Designing a minibinder for an allene oxide cyclase barrel-like domain

The target is an allene oxide cyclase barrel-like domain-containing protein from Actinomycetes.

Target sequence: MNTATAITLEDIKEICHTTIVFGGKPESGEGAQFGVNLGSSVEFEDELYDADGTQIGTATGTSVIFARPDGTIMQIVSARDDYADGSVTWSGTYTMFPVTEPKSVPAHGISGRYHGLAGTRTFQLLDRPDPETSLIKSSLVLNG

Starting binder sequence: SAAVTPDEAKRRVRRMVERRLAKSPGTTATITATVQGDVILVTVIFRKGDEVRRETYIYELER

Predicted complex (target, then binder):
């Protein structure tokens, strides 16, 4: 454990491209008022850039939007970052709103220089210019 | 900004709708935006012949 191994990738520019995979039924009645397709999944394939605009990797994954009984809208994510020097998985559940609030989920390195490290993948929605495109500021912190 | 006005949410959804309509001759779409609490619900109704599909998108309302 005390290997002094720590990896921090900060200020990642993440351009998210999503495809809404309809769960097969439209929203009805009161459910439509939240503007989410509850129970539907979203697939995404994101480009990851460093602060200089150089692409450093991709993120691929899925997410599902659902509501708790109290009406809180939640999102579950499962994804993987692929970098030139290895890969990292990240997954978790977080409250969807406010969408501009940074969100964090556990992350685990699965190959390359990230192998065996664990930590946090953080992402903050900066803009959503259309329903299938999101601009996100992200970071990754892993420790051995 | 991710938080927007209803008019801006509608414009952003229209960008996606226009891309889909360009690839689907004979399809028309109606876009409406409704504010409910802290969110904006943007509903798109696609029509082609007798076929009707409804999609709903959400944006956070700008304060």
């Amino acid at each position: 454990m005390n290997t002094a191994t720590a990896i921090t990738l900060e200020d990642i520019k993440e351009i998210c491209h999503t495809t809404i995979v309809f769960g097969g039924k439209p929203e009805s009645g009161e459910g439509a008022q939240f503007g989410v397709n509850l129970g539907s999944s979203v697939e995404f394939e994101d480009e990851l850039y460093d602060a200089d605009g150089t692409q450093i990797g991709t993120a691929t994954g899925t997410s599902v939007i659902f509501a708790r009984p109290d009406g809180t809208i939640m999102q579950i994510v499962s994804a993987r970052d692929d970098y030139a020097d290895g890969s990292v998985t990240w997954s978790g559940t977080y409250t969807m709103f406010p969408v501009t609030e940074p969100k964090s989920v556990p992350a685990h390195g699965i190959s390359g220089r990230y192998h065996g490290l664990a930590g946090t993948r953080t992402f903050q929605l900066l803009d959503r210019p259309d329903p299938e495109t999101s601009l996100i500021k992200s970071s990754l912190v892993l420790n051995g | 900004s991710a938080a927007v006005t209803p008019d801006e949410a509608k414009r952003r959804v229209r960008r996606m709708v226009e891309r889909r309509l360009a690839k689907s001759p004979g399809t028309t779409a109606t876009i409406t935006a409704t504010v409910q609490g802290d969110v904006i619900l943007v509903t798109v109704i696609f029509r082609k012949g007798d076929e009707v599909r409804r999609e709903t998108y959400i944006y956070e309302l700008e304060r």

All structures and binding outcomes here are computed predictions, and none is an experimental measurement.

1. What does S1E+R12E do at the binder's N-terminus and in its helix? The variant comes out behind in the prediction. Both replacements add negative charge, but neither this variant nor the starting design is placed reliably on the target, so contacts cannot explain the result. The starting design remains the parent sequence, the best so far, on which the next variant is built.

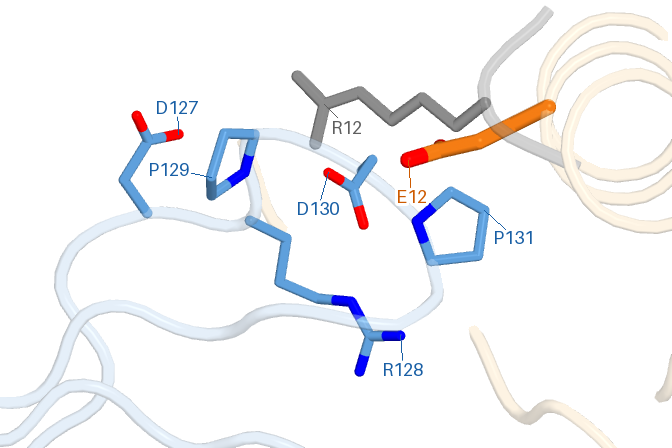
Binder replacement R12E near target D127 to P131, with the old side chain gray, the new one orange and target residues blue. These views use one predicted model apiece and draw its polar contacts as dashes; the text counts only contacts that most of the models share.

2. How does A33Q+I58V, in the binder's first and third strands, compare? Predicted binding is about the same. One side chain becomes larger and polar and the other loses a carbon, yet the binder still has no well-defined position. Neither replacement is kept.

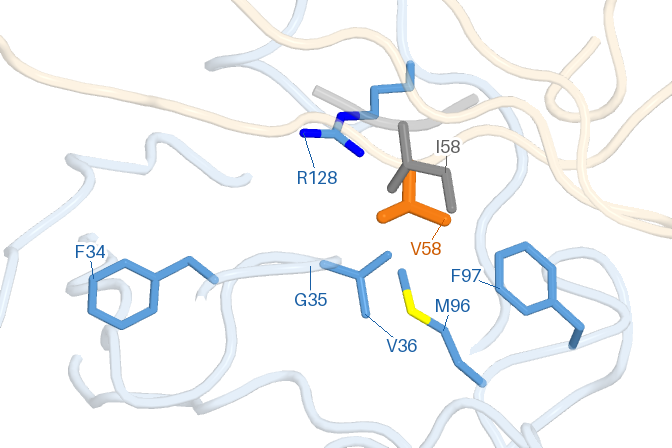
Binder replacement I58V near target F34, M96, F97 and R128.

3. What happens with A3L, in the N-terminal loop? It is predicted to boost binding. The binder now takes up a defined position, with L3 resting against target T100. Leucine's longer nonpolar side chain may supply a foothold that alanine cannot reach. A3L enters the parent sequence.

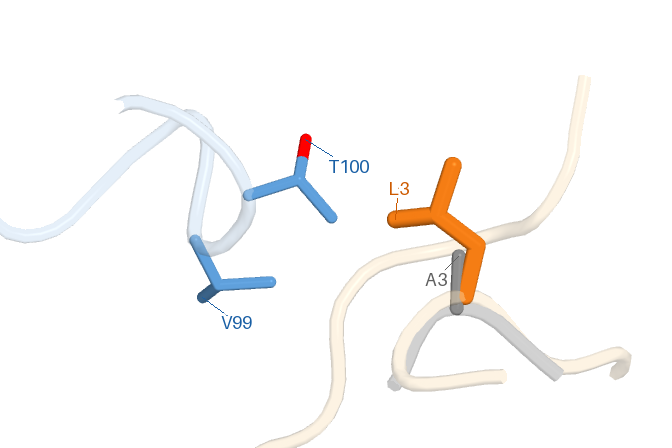
Binder replacement A3L beside target V99 and T100.

4. What is the effect of I58P, in the third strand? The replacement is computed to be favorable. Binder I58 lies against target F97 and makes a backbone hydrogen bond to target R128. P58 lacks that bond in this model but touches both M96 and F97 on the target. Proline often disrupts strands, though here its compact ring seems to suit the hydrophobic patch. I58P is carried forward.

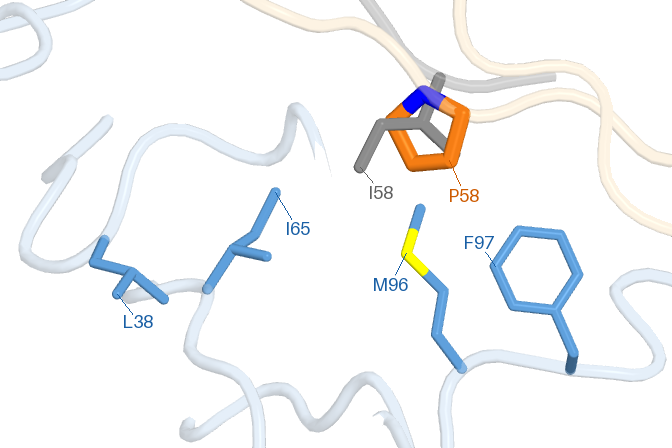
Binder replacement I58P among target L38, I65, M96 and F97.

5. How does A2V+R54L, in the N-terminal loop and third strand, fare? It falls far behind in the prediction, and the binder's placement becomes uncertain. In the parent sequence, A2 sits against target L125 and pairs its backbone with target L126, while R54 hydrogen-bonds to the backbone of target A32. Branched valine may crowd the first site, and leucine's side chain cannot make the bond at the second. Their effects cannot be separated, and both are dropped.

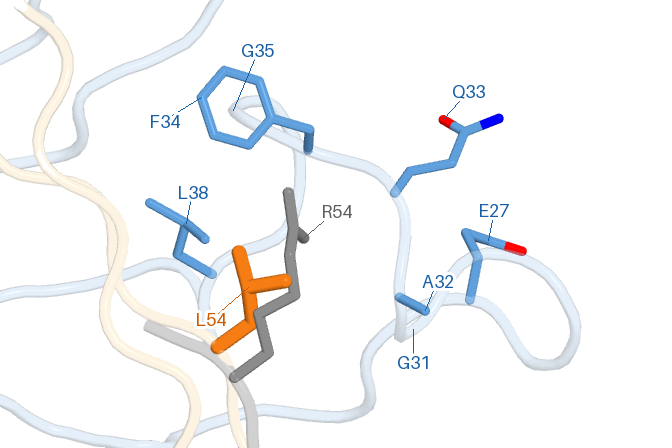
Binder replacement R54L near target E27, G31, A32 and Q33.

6. What does R12E do by itself in the helix? It is predicted to diminish binding sharply. Binder R12 forms a salt bridge with target D127, hydrogen-bonds to the backbone of target R128, and lies along R128 and P129. With glutamate, no reliable binding position remains. Reversing the charge next to an aspartate probably turns attraction into repulsion, so R12 stays.

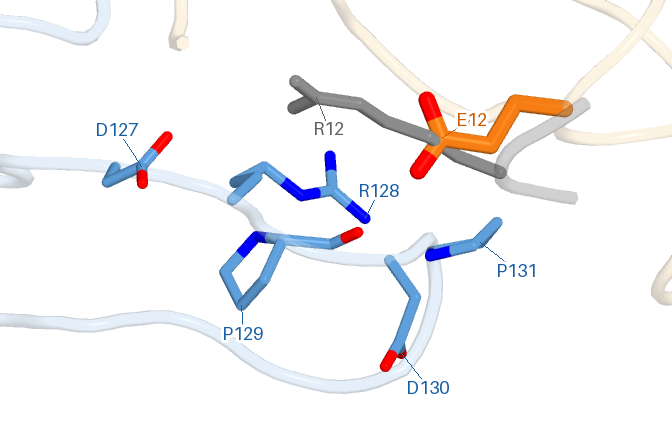
Binder replacement R12E beside target D127, R128 and P129.

7. What about R19Q, farther along the helix? This variant is computed to be strongly unfavorable. Binder R19 forms salt bridges with target D130 and E132, whereas Q19 keeps no consistent contact. A shorter, neutral amide appears to be a poor partner for this acidic pair. The parent sequence is unchanged.

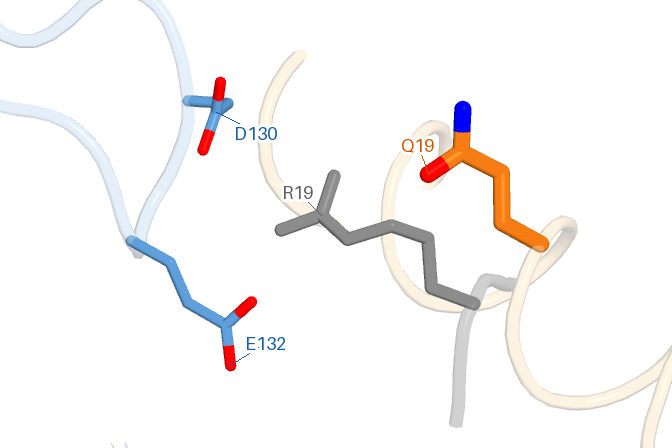
Binder replacement R19Q facing target D130 and E132.

8. How does R19K perform at the same position? It comes out behind the parent sequence in the prediction, though by less than glutamine does. K19 retains the positive charge but makes no lasting contact with target D130 or E132. Charge may help, but arginine's reach and broad guanidinium group seem necessary to engage both carboxylates. R19 is retained.

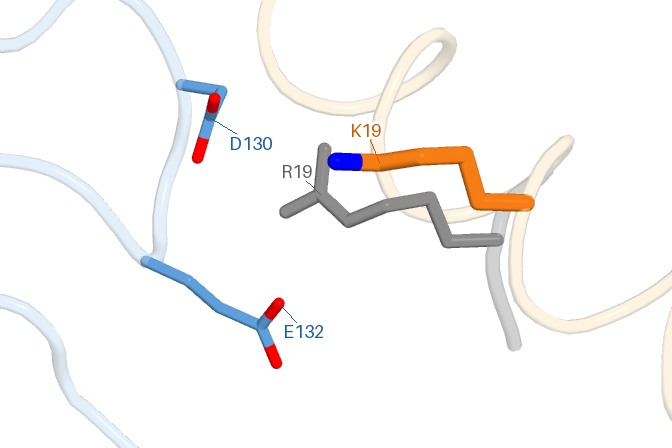
Binder replacement R19K facing target D130 and E132.

9. What follows from E55Y, in the third strand? The prediction is essentially level. Binder E55 only grazes target I20, G35 and N37, while the tyrosine ring settles against target I20 and F22. Meanwhile, binder T56 loses its backbone hydrogen bond to target N37. The gain and loss may cancel, and the replacement is not adopted.

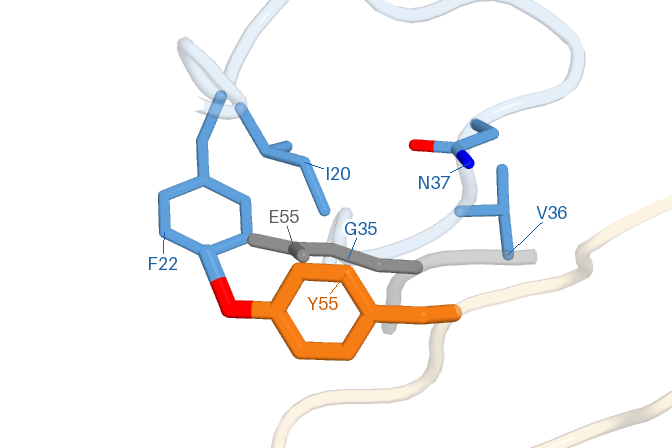
Binder replacement E55Y near target I20, F22, G35 and N37.

10. What does R19F do in the helix? Predicted binding is greatly diminished. The salt bridges from binder R19 to target D130 and E132 give way to a complex with no dependable arrangement. A nonpolar ring cannot pair with carboxylates, which fits the inference that this site needs arginine's charge and shape together. The variant is discarded.

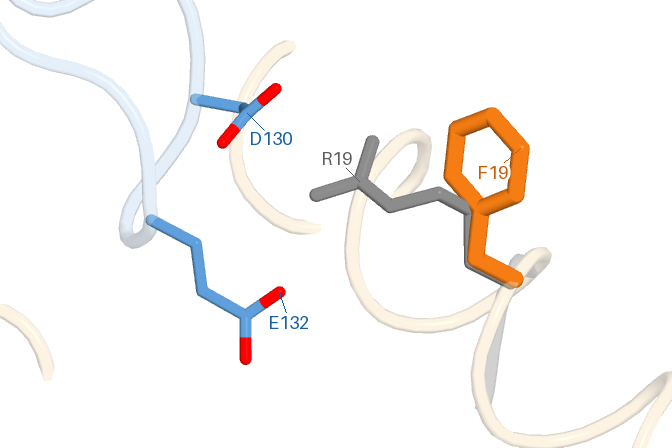
Binder replacement R19F, overlaid on the parent sequence's pose, with target D130 and E132.

11. How does R54K, in the third strand, compare? It is computed to be roughly neutral. The hydrogen bond from binder R54 to the backbone of target A32 disappears, and K54 merely brushes target P26, E27, A32 and N37. Elsewhere, binder L41 gains contact with target G35, and binder T56 loses its bond to target N37. The arginine's bond therefore looks dispensable, but R54K offers no advantage and is left out.

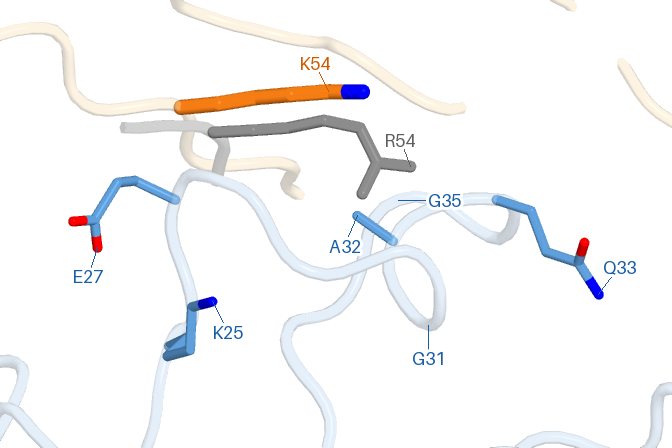
Binder replacement R54K near target K25, E27, A32 and G35.

12. What comes of R12S+Y59F, in the helix and third strand? The pair is computed to be highly unfavorable, leaving the binder without a clear position. Serine is too short and lacks the charge to reproduce binder R12's links to target D127, R128 and P129. Binder Y59 rests on target R128, and phenylalanine keeps the ring but removes the hydroxyl. The R12E result makes position 12 a plausible cause, although Y59F may contribute. Neither is kept.

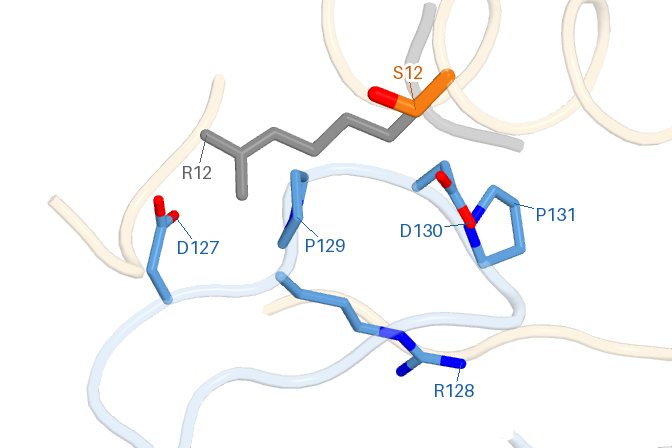
Binder replacement R12S beside target D127, R128 and P129.

13. What does V52M+R54K change in the third strand? Predicted binding barely moves. Binder position 52 has no persistent target contact as either valine or methionine. K54 again gives up the bond to target A32 and only skims target N37. Both positions seem peripheral, and the parent sequence stands.

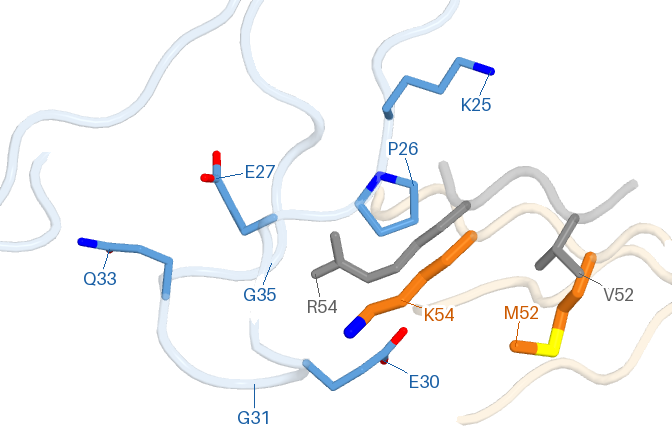
Binder replacements V52M+R54K near target K25, P26, E27 and E30.

14. How does E60I, late in the third strand, fare? It is predicted to diminish binding substantially. Binder E60 lies against target F97, P98 and V99 and hydrogen-bonds to the V99 backbone. With isoleucine, the complex is no longer placed with confidence. Although the neighbors are nonpolar, the site probably needs a polar tip for that backbone, and branching may also fit poorly. E60 stays.

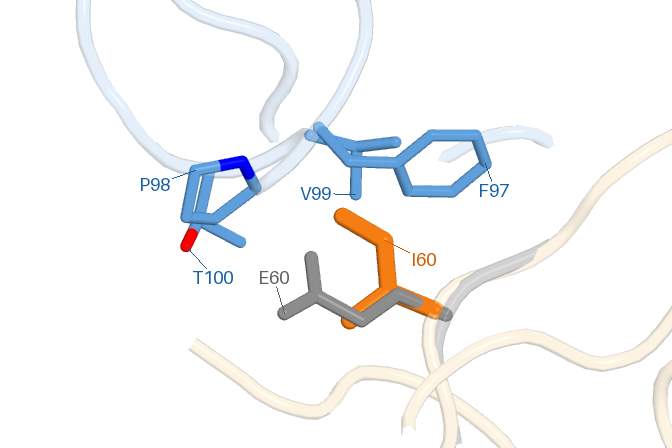
Binder replacement E60I, overlaid on the parent sequence's pose, with target F97 to T100.

15. What is the effect of R20N+D38N, in the helix and a loop? The variant comes out far ahead in the prediction. Binder R20's salt bridge to target E132 becomes a hydrogen bond from N20, while position 38 has no steady contact before or after. The binder also shifts: its A2 and L3 meet target V99, and its M16 meets target D130. Contacts from binder L3 to target T100 and from binder T56 to target N37 are lost. The new seating may explain the gain, but neither replacement can be credited alone. Both join the parent sequence.

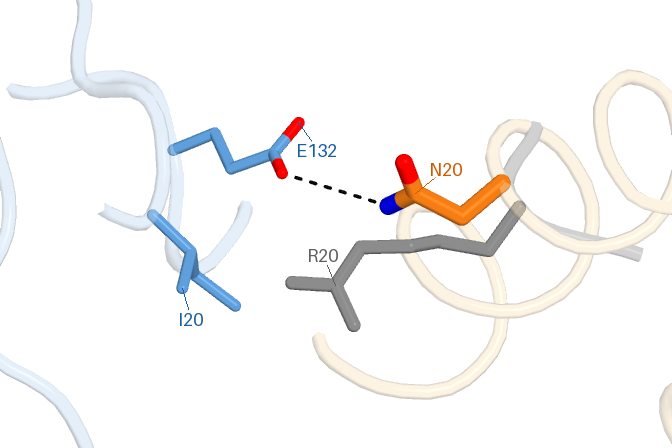
Binder replacement R20N near target I20 and E132.

16. What happens with R53E+E60Q, both in the third strand? The combination is computed to be unfavorable. Binder R53 leans on target F22 and hydrogen-bonds to target S40, and E53 does neither. Q60 preserves glutamate's contacts with target F97, P98 and V99, including the hydrogen bond, but binder A2 and L3 lose touch with V99. These changes point toward position 53 without clearing E60Q. Both are set aside.

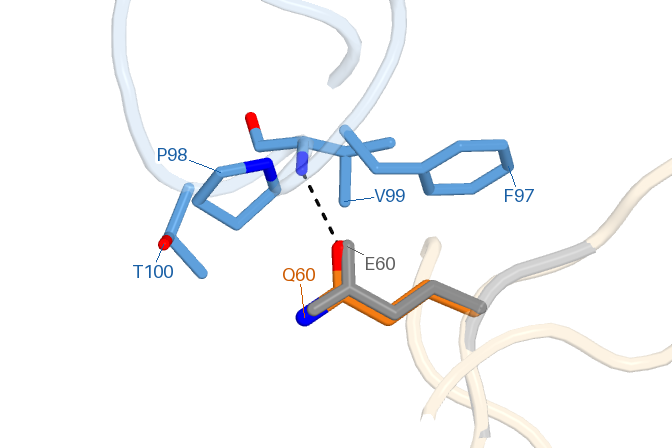
Binder replacement E60Q beside target F97, P98, V99 and T100.

17. What does V13L do in the helix? It lands well behind in the prediction. Binder V13 sits against target P131, whereas the leucine variant has no trustworthy placement. One extra carbon and a different branch point may spoil a close fit, either against the proline or within the binder. V13 is retained.

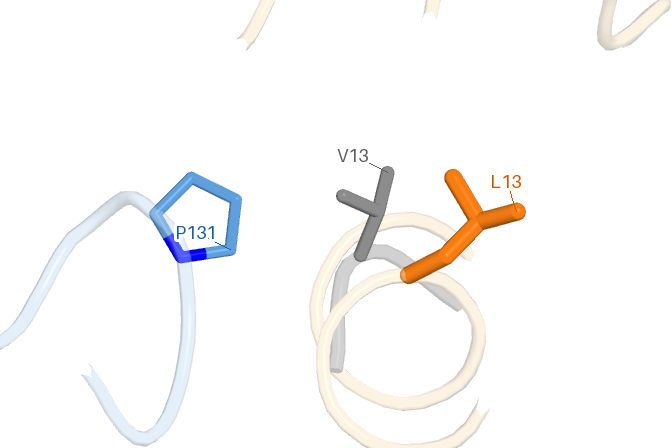
Binder replacement V13L, overlaid on the parent sequence's pose, with target P131.

18. How does A2F, in the N-terminal loop, perform? A large drop in binding is predicted, and the binder's position becomes uncertain. Binder A2 nestles against target V99 and L125 while its backbone pairs with target L126. A bulky ring probably prevents that close approach, a reading also consistent with A2V+R54L. Alanine stays.

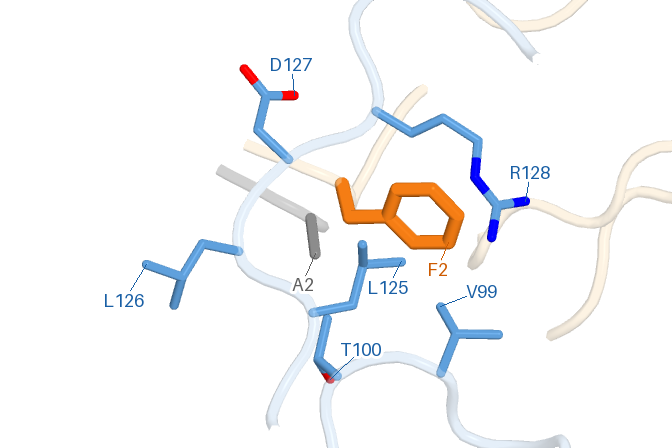
Binder replacement A2F near target V99, L125, L126 and D127.

The best design overall is variant 15, which carries A3L+R20N+D38N+I58P. It comes out far ahead of the starting design in the prediction, with a confidently modelled interface.

Final binder sequence: SALVTPDEAKRRVRRMVERNLAKSPGTTATITATVQGNVILVTVIFRKGDEVRRETYPYELER

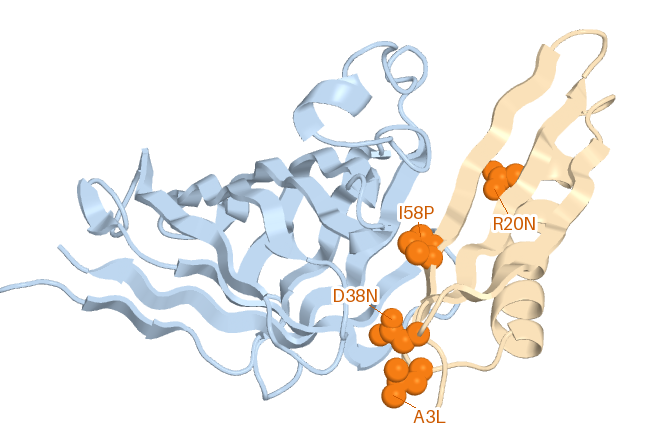
The whole final complex, with the target pale blue, the binder pale orange and side chains that differ from the start shown as orange spheres.

What does this target want from a binder? Along the target's D127 to E132 stretch, the predictions favor arginine at binder positions 12 and 19 to meet the acidic side chains. They also favor valine at 13 against target P131. In the final model, binder R15, M16, N20, Y57 and Y59 add contacts along the same stretch.

At the hydrophobic patch, the predictions favor proline at binder position 58, which in the final model touches target L38, I65, I73, M96 and F97 and again has a backbone hydrogen bond to target R128. Binder position 60 appears to need a polar side chain such as glutamate for the backbone of target V99. The N-terminus is best served by a small alanine at 2, whose backbone pairs with target L126, and leucine at 3. Binder R53 and E55 hydrogen-bond to target S40, and binder T56 pairs its backbone with target L38.

The predictions argue against replacing binder R12 or R19, even with lysine at 19, against added bulk at 2 or 13, and against isoleucine at 60. They also suggest caution with a charge reversal at 53, while the conservative replacements tried at 52 and 54 make little difference.